The starting design is a nanobody directed at the carrier domain of the mitochondrial acyl carrier protein of Bos taurus. It sits across an acidic, mostly helical face of the target and holds it chiefly with CDR2 and CDR3. All structures and binding outcomes described here are computed rather than measured.

Target sequence: EGIKDRVLYVLKLYDKIDPEKLSVNSHFMKDLGLDSLDQVEIIMAMEDEFGFEIPDIDAEKLMCPQEIVDYIADKK

Starting binder: EVQLVESGGRLVRTGGSLRLSCAASGRSISDFAMGWFRQAPGKEREVVAAIGKSGSITWHADFVKGRFTISRDNAKNTVYLQMNSLKPEDTAVYYCAAKEDVLRFSRDYDYWGQGTQVTVSS

In silico complex, binder last:
């Protein structure tokens, strides 16, 4: 229901992400050149966008937009 | 419009522990992601730890991982940095910082405290 669109929208706001490299399978570190703090900040922004908490143990596994989409869909 | 005041910095021996506090006023810290930074003499300011608005997600730099823990108590409008197993290289002025928009201003925090000095002696 538009979870993917919302995830991608949030990621396009991040000034370190080249929108031409962004796809649902783009790995944050390997493909987008981000570091571990960037990954954590992305998950923090997803908490804000979707309005629920993402525990550290789950957050550390979310390394591309599709994984975030799948996680959020499972938790709705 | 939020003011941040750090406290708790002092001289401690190597291996010691110290807890820093960051008291906020003017606005609730629940509106902000929070971070601790440090700057040693002659070095660039560096991020030490960060915590999300809810407190459920945290990040710690590799050079402090396992030794430092960031936390927040939104009811007390306060952020903490618990520092264990301190080393001389941890000597620095420690700053608390807040940002409202997590992604738009990557690493560019909006509000800063004045800092608290931590000195770790051999």
């Amino acid at each position: 229901e538009g979870i993917k669109d919302r995830v991608l929208y949030v990621l396009k706001l991040y000034d370190k992400i080249d929108p031409e490299k962004l796809s649902v399978n783009s790995h944050f570190m390997k493909d987008l050149g981000l570091d571990s703090l960037d990954q954590v900040e992305i998950i923090m922004a997803m908490e804000d966008e979707f309005g629920f908490e993402i525990p550290d143990i789950d957050a550390e596994k979310l390394m591309c937009p599709q994984e975030i989409v799948d996680y959020i869909a499972d938790k709705k | 419009e939020v003011q941040l005041v750090e406290s708790g910095g002092r001289l401690v021996r190597t291996g010691g522990s110290l807890r820093l506090s960051c008291a906020a006023s003017g606005r609730s810290i629940s509106d902000f992601a929070m971070g601790w930074f440090r700057q040693a003499p002659g070095k660039e300011r560096e991020v030490v730890a960060a915590i999300g608005k809810s407190g459920s997600i945290t990040w710690h730099a590799d050079f402090v991982k396992g030794r430092f823990t960031i936390s927040r108590d939104n009811a007390k409008n306060t952020v903490y940095l618990q520092m264990n197993s301190l080393k001389p290289e941890d000597t620095a002025v420690y700053y608390c910082a807040a940002k409202e928009d997590v992604l738009r201003f990557s690493r560019d925090y909006d509000y800063w405290g004045q800092g608290t000095q931590v000195t770790v002696s051999s």

Residues are numbered sequentially along each chain, not by an antibody scheme. In CDR2, Ile57 lies among target Val40, Ile43, Met44, Glu47, Ile54 and Ala59, while Trp59 covers target Ser36, Leu37 and Val40. Binder Lys53 forms a salt bridge with target Asp48, as Lys99 does with target Glu41 and Arg107 with target Asp35 and Asp38. Each trial applies one or more swaps to the running best, initially this design.

Trial 1 makes A50V+V102G+L103N, and the calculation favors it. Valine at CDR2 position 50 rests against target Leu37 and Met44, which alanine hardly reached. In CDR3, positions 102 and 103 give up their packing on target Glu41, Val10 and Ala45, while binder Arg104 settles on target Ala45 and Asp48. Fuller hydrophobic packing and a rearranged loop may both contribute, but their shares cannot be separated. This design becomes the running best.

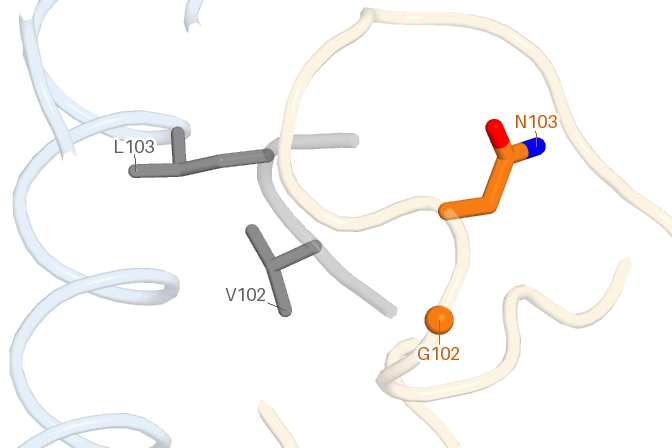
L103N and V102G are shown with the old binder laid onto the new pose, old side chains gray and new ones orange; target residues, blue in other close-ups, are too distant to appear. Each close-up shows one of several predicted models, with close polar atoms joined by dashes; only those that persist from model to model count as bonds in the text.

Trial 2, S56D+I57Y+R104K, is strongly disfavored. Binder Ser56 had hydrogen bonds to the target backbone at Ile54 and Asp56; aspartate loses them and brings a negative charge near target Glu53. The neighboring tyrosine stays on target Ile43 and Met44 but leaves Glu47 and Ile54. In CDR3, Lys104 keeps the salt bridge to target Glu49, so repulsion and altered fit in CDR2 are the likelier causes.

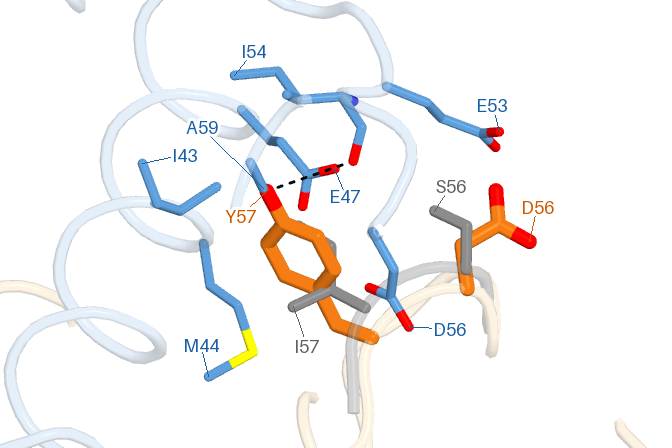
I57Y and S56D appear with target Ile43, Met44, Glu47, Glu53 and Ile54.

With I57L+D101F+R107Y, trial 3 leaves the calculation about indifferent, and the running best stands. Binder Phe101 replaces an acid near target Asp48 with a ring lying on Met44, Ala45 and Asp48. Meanwhile Tyr107 gives up the salt bridges to target Asp35 and Asp38, and Leu57 loses target Glu47, Ile54 and Ala59. Gains and losses may cancel, so none of these swaps is shown to be harmless alone.

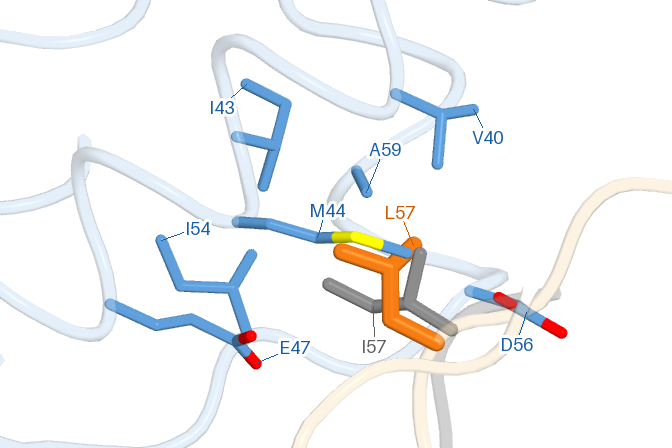
I57L is drawn among target Val40, Ile43, Met44, Glu47, Ile54, Asp56 and Ala59.

The single swap of trial 4, V50R, is disfavored. Arginine reaches target Glu41 for a salt bridge and still touches Met44, but the contact with Leu37 disappears, as does a backbone hydrogen bond from binder Ser56. Even on an acidic target, a new ion pair apparently does not pay for placing a long, charged side chain over a hydrophobic spot.

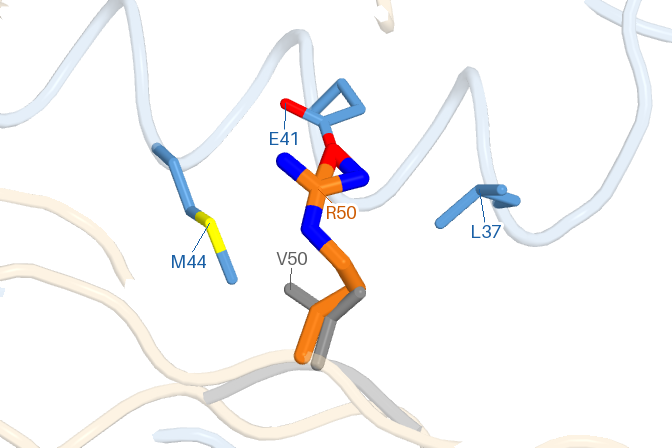
V50R appears beside target Leu37, Glu41 and Met44.

Trial 5 combines I57Y+F105W, which the calculation disfavors by a wide margin. Binder Tyr57 finds a hydrogen bond to target Gln39 but abandons Met44, Glu47 and Ile54. In CDR3, Trp105 keeps target Leu13 and loses Val10. Both larger rings may fit their hydrophobic sites poorly. Tyr57 has now appeared in two large setbacks, though never alone.

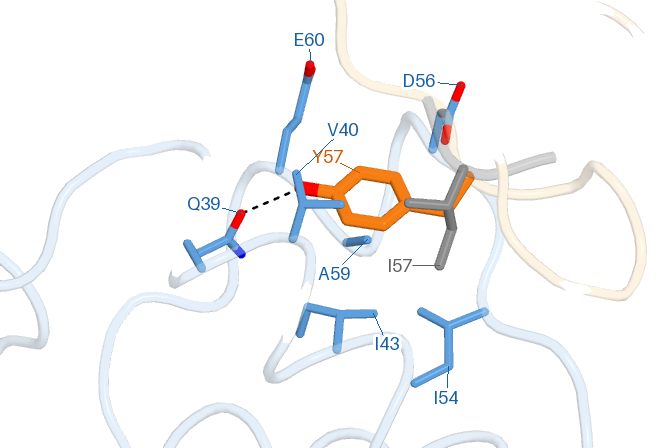
I57Y is shown with target Gln39, Val40, Ile43, Ile54, Asp56 and Ala59.

In trial 6, Y109L is disfavored. This CDR3 tyrosine only grazes target Glu41, and leucine makes no lasting contact, so the direct contacts explain little. The effect may be indirect: framework Val47 leaves target Leu37, and binder Ile57 slips off target Glu47 and Ile54, suggesting that the ring helps support the binding surface.

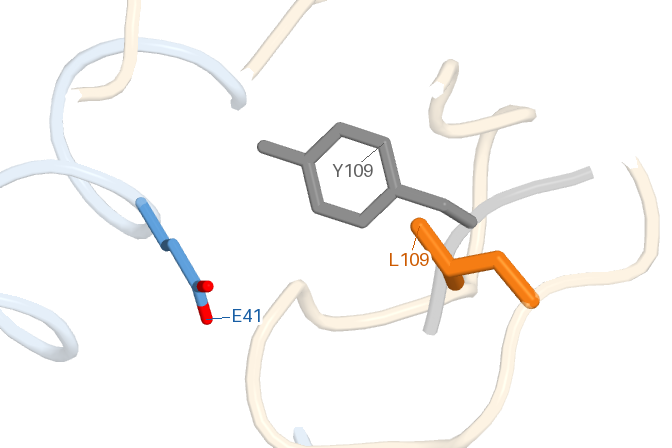
Y109L is drawn with target Glu41.

Trial 7 introduces V50T+S56K, and the calculation disfavors the pair. Threonine is close to valine in shape but has a hydroxyl in place of a methyl, and it loses the firm contact with target Leu37 and Met44. Binder Lys56 lies along target Glu53 without a salt bridge and drops the hydrogen bond to the target backbone at Ile54. Either loss could account for the result.

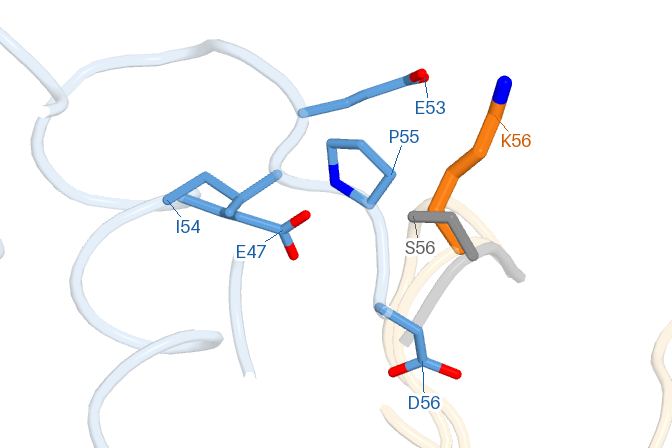
S56K appears with target Glu47, Glu53, Ile54, Pro55 and Asp56.

S56H+R104Y+S106N, in trial 8, is also disfavored. Binder His56 trades bonds to the target backbone for one to Glu53. Tyr104 adds packing on target Leu13 but cannot keep the salt bridge to Glu49, and Asn106 loses the faint contacts of serine. The backbone bond from binder Phe105 to target Asp15 goes as well, so the cost may be spread over several sites.

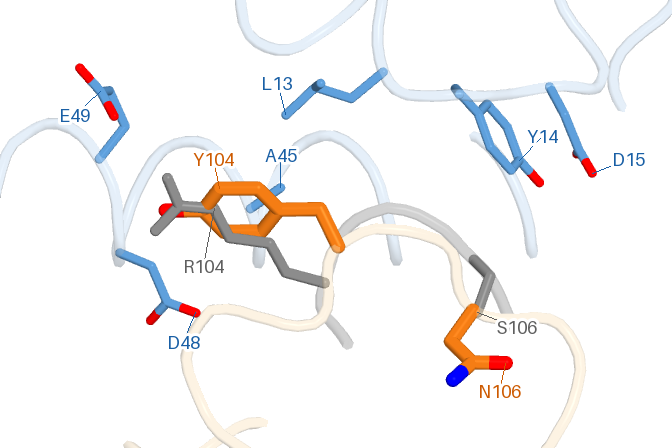
R104Y and S106N are shown with target Leu13, Tyr14, Asp15, Ala45, Asp48 and Glu49.

Trial 9 makes F105P alone and is favored by the calculation. Phenylalanine touched target Val10 and Leu13; proline keeps both and adds Tyr14, Ile42 and Ala45, spanning two helical stretches. The backbone bond to target Asp15 is lost, and binder Asn103 takes over from Arg104 as the partner of target Glu49. The compact ring probably nests better in this hydrophobic patch, and its restricted backbone may steady the loop. Pro105 is carried forward in the new running best.

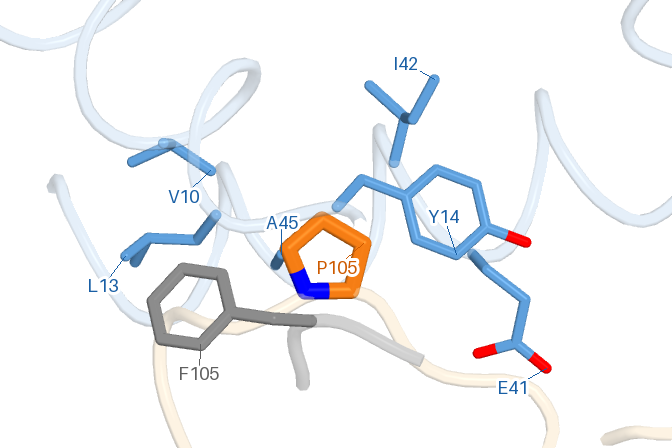
F105P is drawn among target Val10, Leu13, Tyr14, Glu41, Ile42 and Ala45.

Trial 10 brings G52W+S56Y+P105W and is heavily disfavored. In CDR2, Trp52 spreads over target Leu37, Val40, Glu41 and Met44, but the pose shifts: binder Val50 leaves target Met44, and Lys53 loses its bridge to target Asp48. Tyr56 gives up the serine's hydrogen bonds for one to target Glu53, and Trp105 loses target Val10, Ile42 and Ala45. The added bulk seems to make its contacts by displacing existing ones.

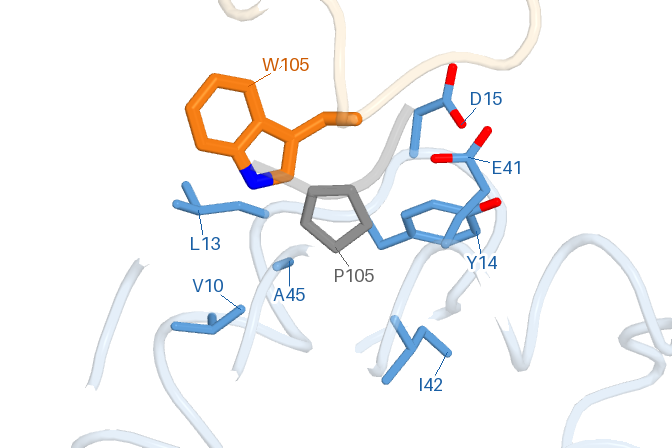
P105W appears with target Val10, Leu13, Tyr14, Asp15, Ile42 and Ala45.

For S54R+D101R, trial 11, the calculation shows no clear preference. Arg54 extends CDR2 onto target Glu47 and Phe52, while Arg101 replaces a like-charge approach with salt bridges to target Glu41 and Asp48. The contacts look better than the outcome, perhaps because desolvating and ordering flexible charged groups costs about what their pairing returns. Neither swap is kept.

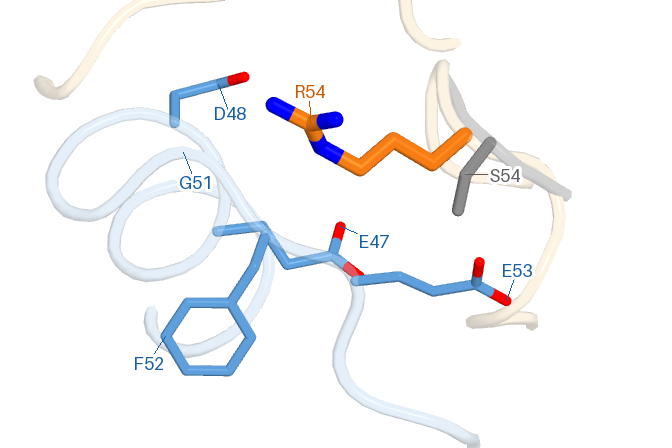
S54R is shown beside target Glu47, Asp48, Gly51, Phe52 and Glu53.

Trial 12, A33L+S106L+R107F, is strongly disfavored. Leu33 in CDR1 touches target Met44 as alanine did, and binder position 106 remains marginal. The conspicuous change is at 107, where phenylalanine loses the salt bridges to target Asp35 and Asp38 and the packing on Leu37. Binder Asn103 also lets go of target Glu49. Losing the arginine is a plausible cause, although trial 3 absorbed that loss with a different replacement and different companions.

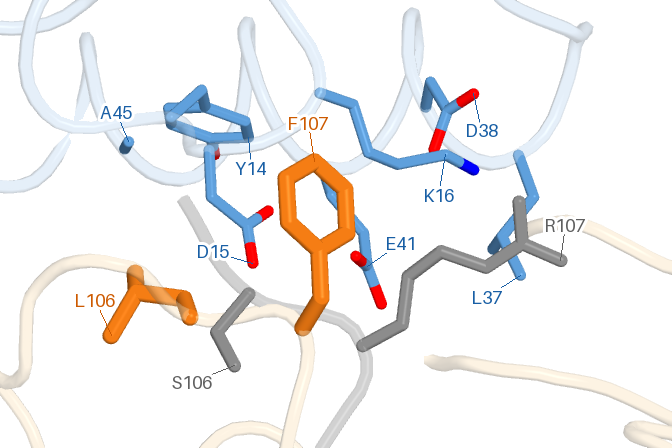
R107F and S106L are drawn with target Tyr14, Asp15, Lys16, Leu37, Asp38 and Glu41.

In trial 13, R104K is neither favored nor disfavored, and it is not kept. In the running best, this binder position rests on target Leu13 and makes no salt bridge. Lysine offers the same charge and a similar aliphatic stem, and it preserves that contact.

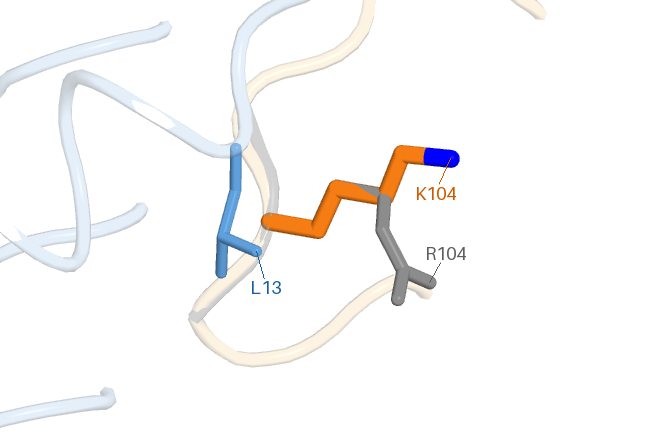
R104K appears next to target Leu13.

Trial 14 applies G102R+N103K+P105M, which the calculation disfavors. Binder Arg102 loses the backbone hydrogen bond that glycine made to target Asp48, and Lys103 loses the bond to target Glu49; neither new charge finds an acid. Met105 covers much of the proline's patch and adds backbone bonds, but misses target Ile42. Loop shape appears to matter more here than added positive charge.

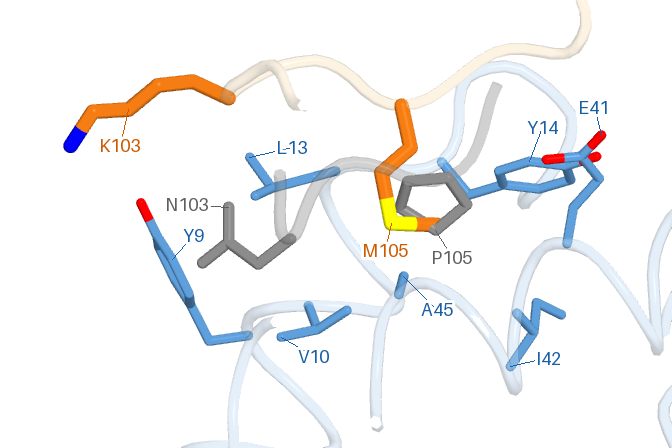
P105M and N103K are shown with target Tyr9, Val10, Leu13, Tyr14, Ile42 and Ala45.

S56N, in trial 15, comes out about level with the running best, which stays unchanged. Binder Ser56 bonds to target Glu47 and to the backbone of Ile54 and Asp56, whereas asparagine bonds to target Glu53. The serine's particular network therefore seems replaceable by another polar contact.

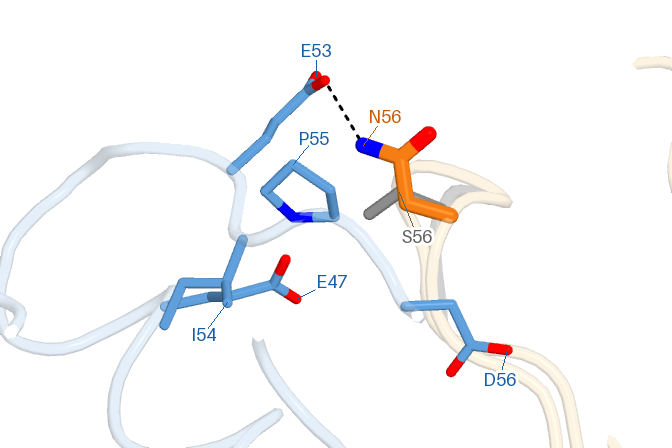
S56N is drawn with target Glu47, Glu53, Ile54, Pro55 and Asp56.

Trial 16 pairs D101N+R104K, and the calculation favors it. Binder Asn101 makes no stable contact but removes a negative charge from beside target Asp48, while Lys104 stays on target Leu13. Because R104K alone changed little on the same design, D101N probably supplies the gain. Relief of repulsion is a reasonable but incomplete explanation: Phe101 and Arg101 also removed the acid without net benefit, perhaps owing to their bulk or their companion swaps. Both swaps enter the running best.

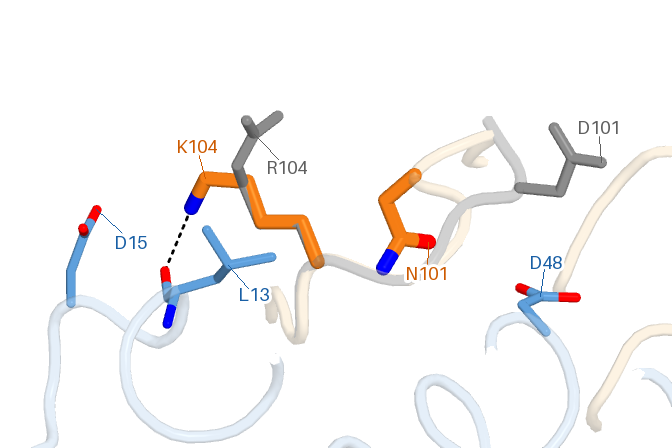
R104K and D101N appear with target Leu13, Asp15 and Asp48.

Trial 17, S56H, makes little difference to the calculation and is not adopted. Histidine keeps the backbone bond to target Asp56 and exchanges a hydrogen bond to target Glu47 for bonding and packing with Glu53. This tolerance hints that the setback in trial 8 came from its CDR3 swaps, though the surrounding design has since changed.

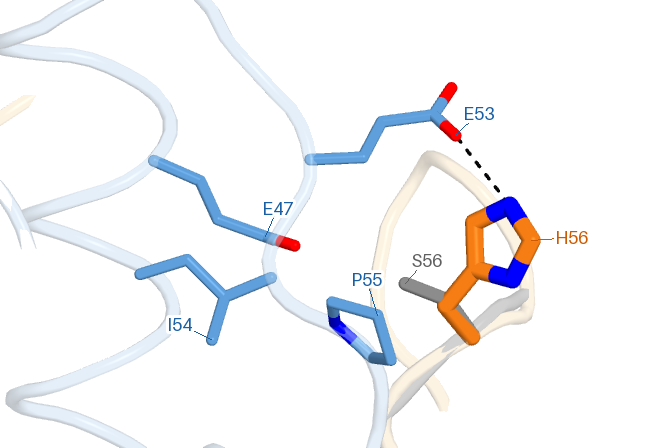
S56H is shown beside target Glu47, Glu53, Ile54 and Pro55.

In trial 18, W59T+K99Y is sharply disfavored. Binder Thr59 retains only target Val40, giving up the tryptophan's cover of Ser36 and Leu37 and its hydrogen bond to Ser36. Tyr99 loses the salt bridge to target Glu41 and finds no lasting partner. A new hydrogen bond from binder Tyr109 to that glutamate evidently falls short of compensating, and the cost cannot be divided between the swaps.

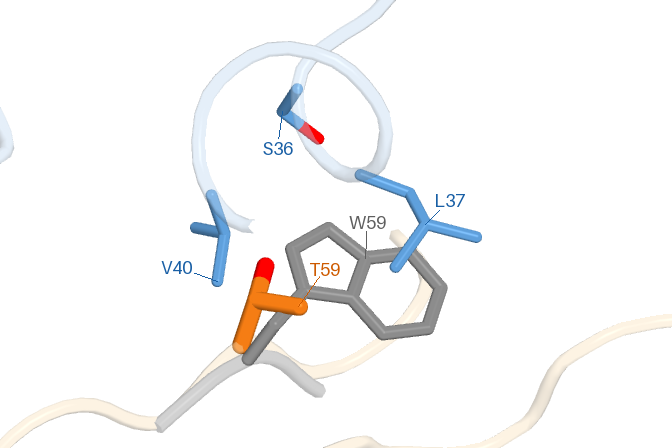
W59T is drawn with target Ser36, Leu37 and Val40.

The best design overall is that of trial 16, which the calculation strongly favors over the start and whose interface is predicted with confidence. It carries A50V+D101N+V102G+L103N+R104K+F105P.

Final binder: EVQLVESGGRLVRTGGSLRLSCAASGRSISDFAMGWFRQAPGKEREVVAVIGKSGSITWHADFVKGRFTISRDNAKNTVYLQMNSLKPEDTAVYYCAAKENGNKPSRDYDYWGQGTQVTVSS

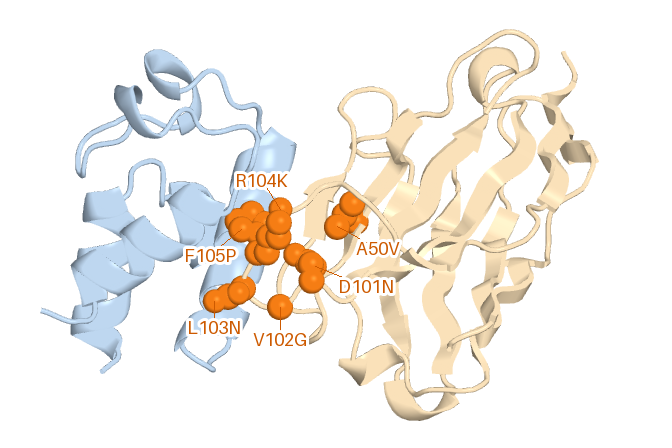
The whole final complex is shown with the target pale blue, the binder pale orange and the side chains that differ from the start as orange spheres.

Against this target, the predictions favor closely fitted hydrophobic side chains. In CDR2 these are valine at 50 over target Leu37 and Met44, isoleucine at 57 among target Ile43, Met44 and Ile54, and tryptophan at 59 over target Ser36, Leu37 and Val40. In CDR3, proline at 105 suits the patch around target Val10, Leu13 and Ile42, and tyrosine is preferred to leucine at 109. Single swaps support the choices at 50, 105 and 109, whereas those at 57 and 59 rest on combined swaps.

Around this core, the favored designs keep binder Lys53, Lys99 and Arg107 paired with target acids, and the best has a small neutral amide at 101 and an asparagine at 103 bonded to target Glu49. Binder position 56 accepts serine, asparagine or histidine, and 104 accepts lysine or arginine. The predictions argue against arginine at 50 and an acid facing target Asp48 or Glu53, and against combinations that put tyrosine at 57 or tryptophan at 52 or 105. Acidic as this surface is, they show no reward for simply adding positive charge.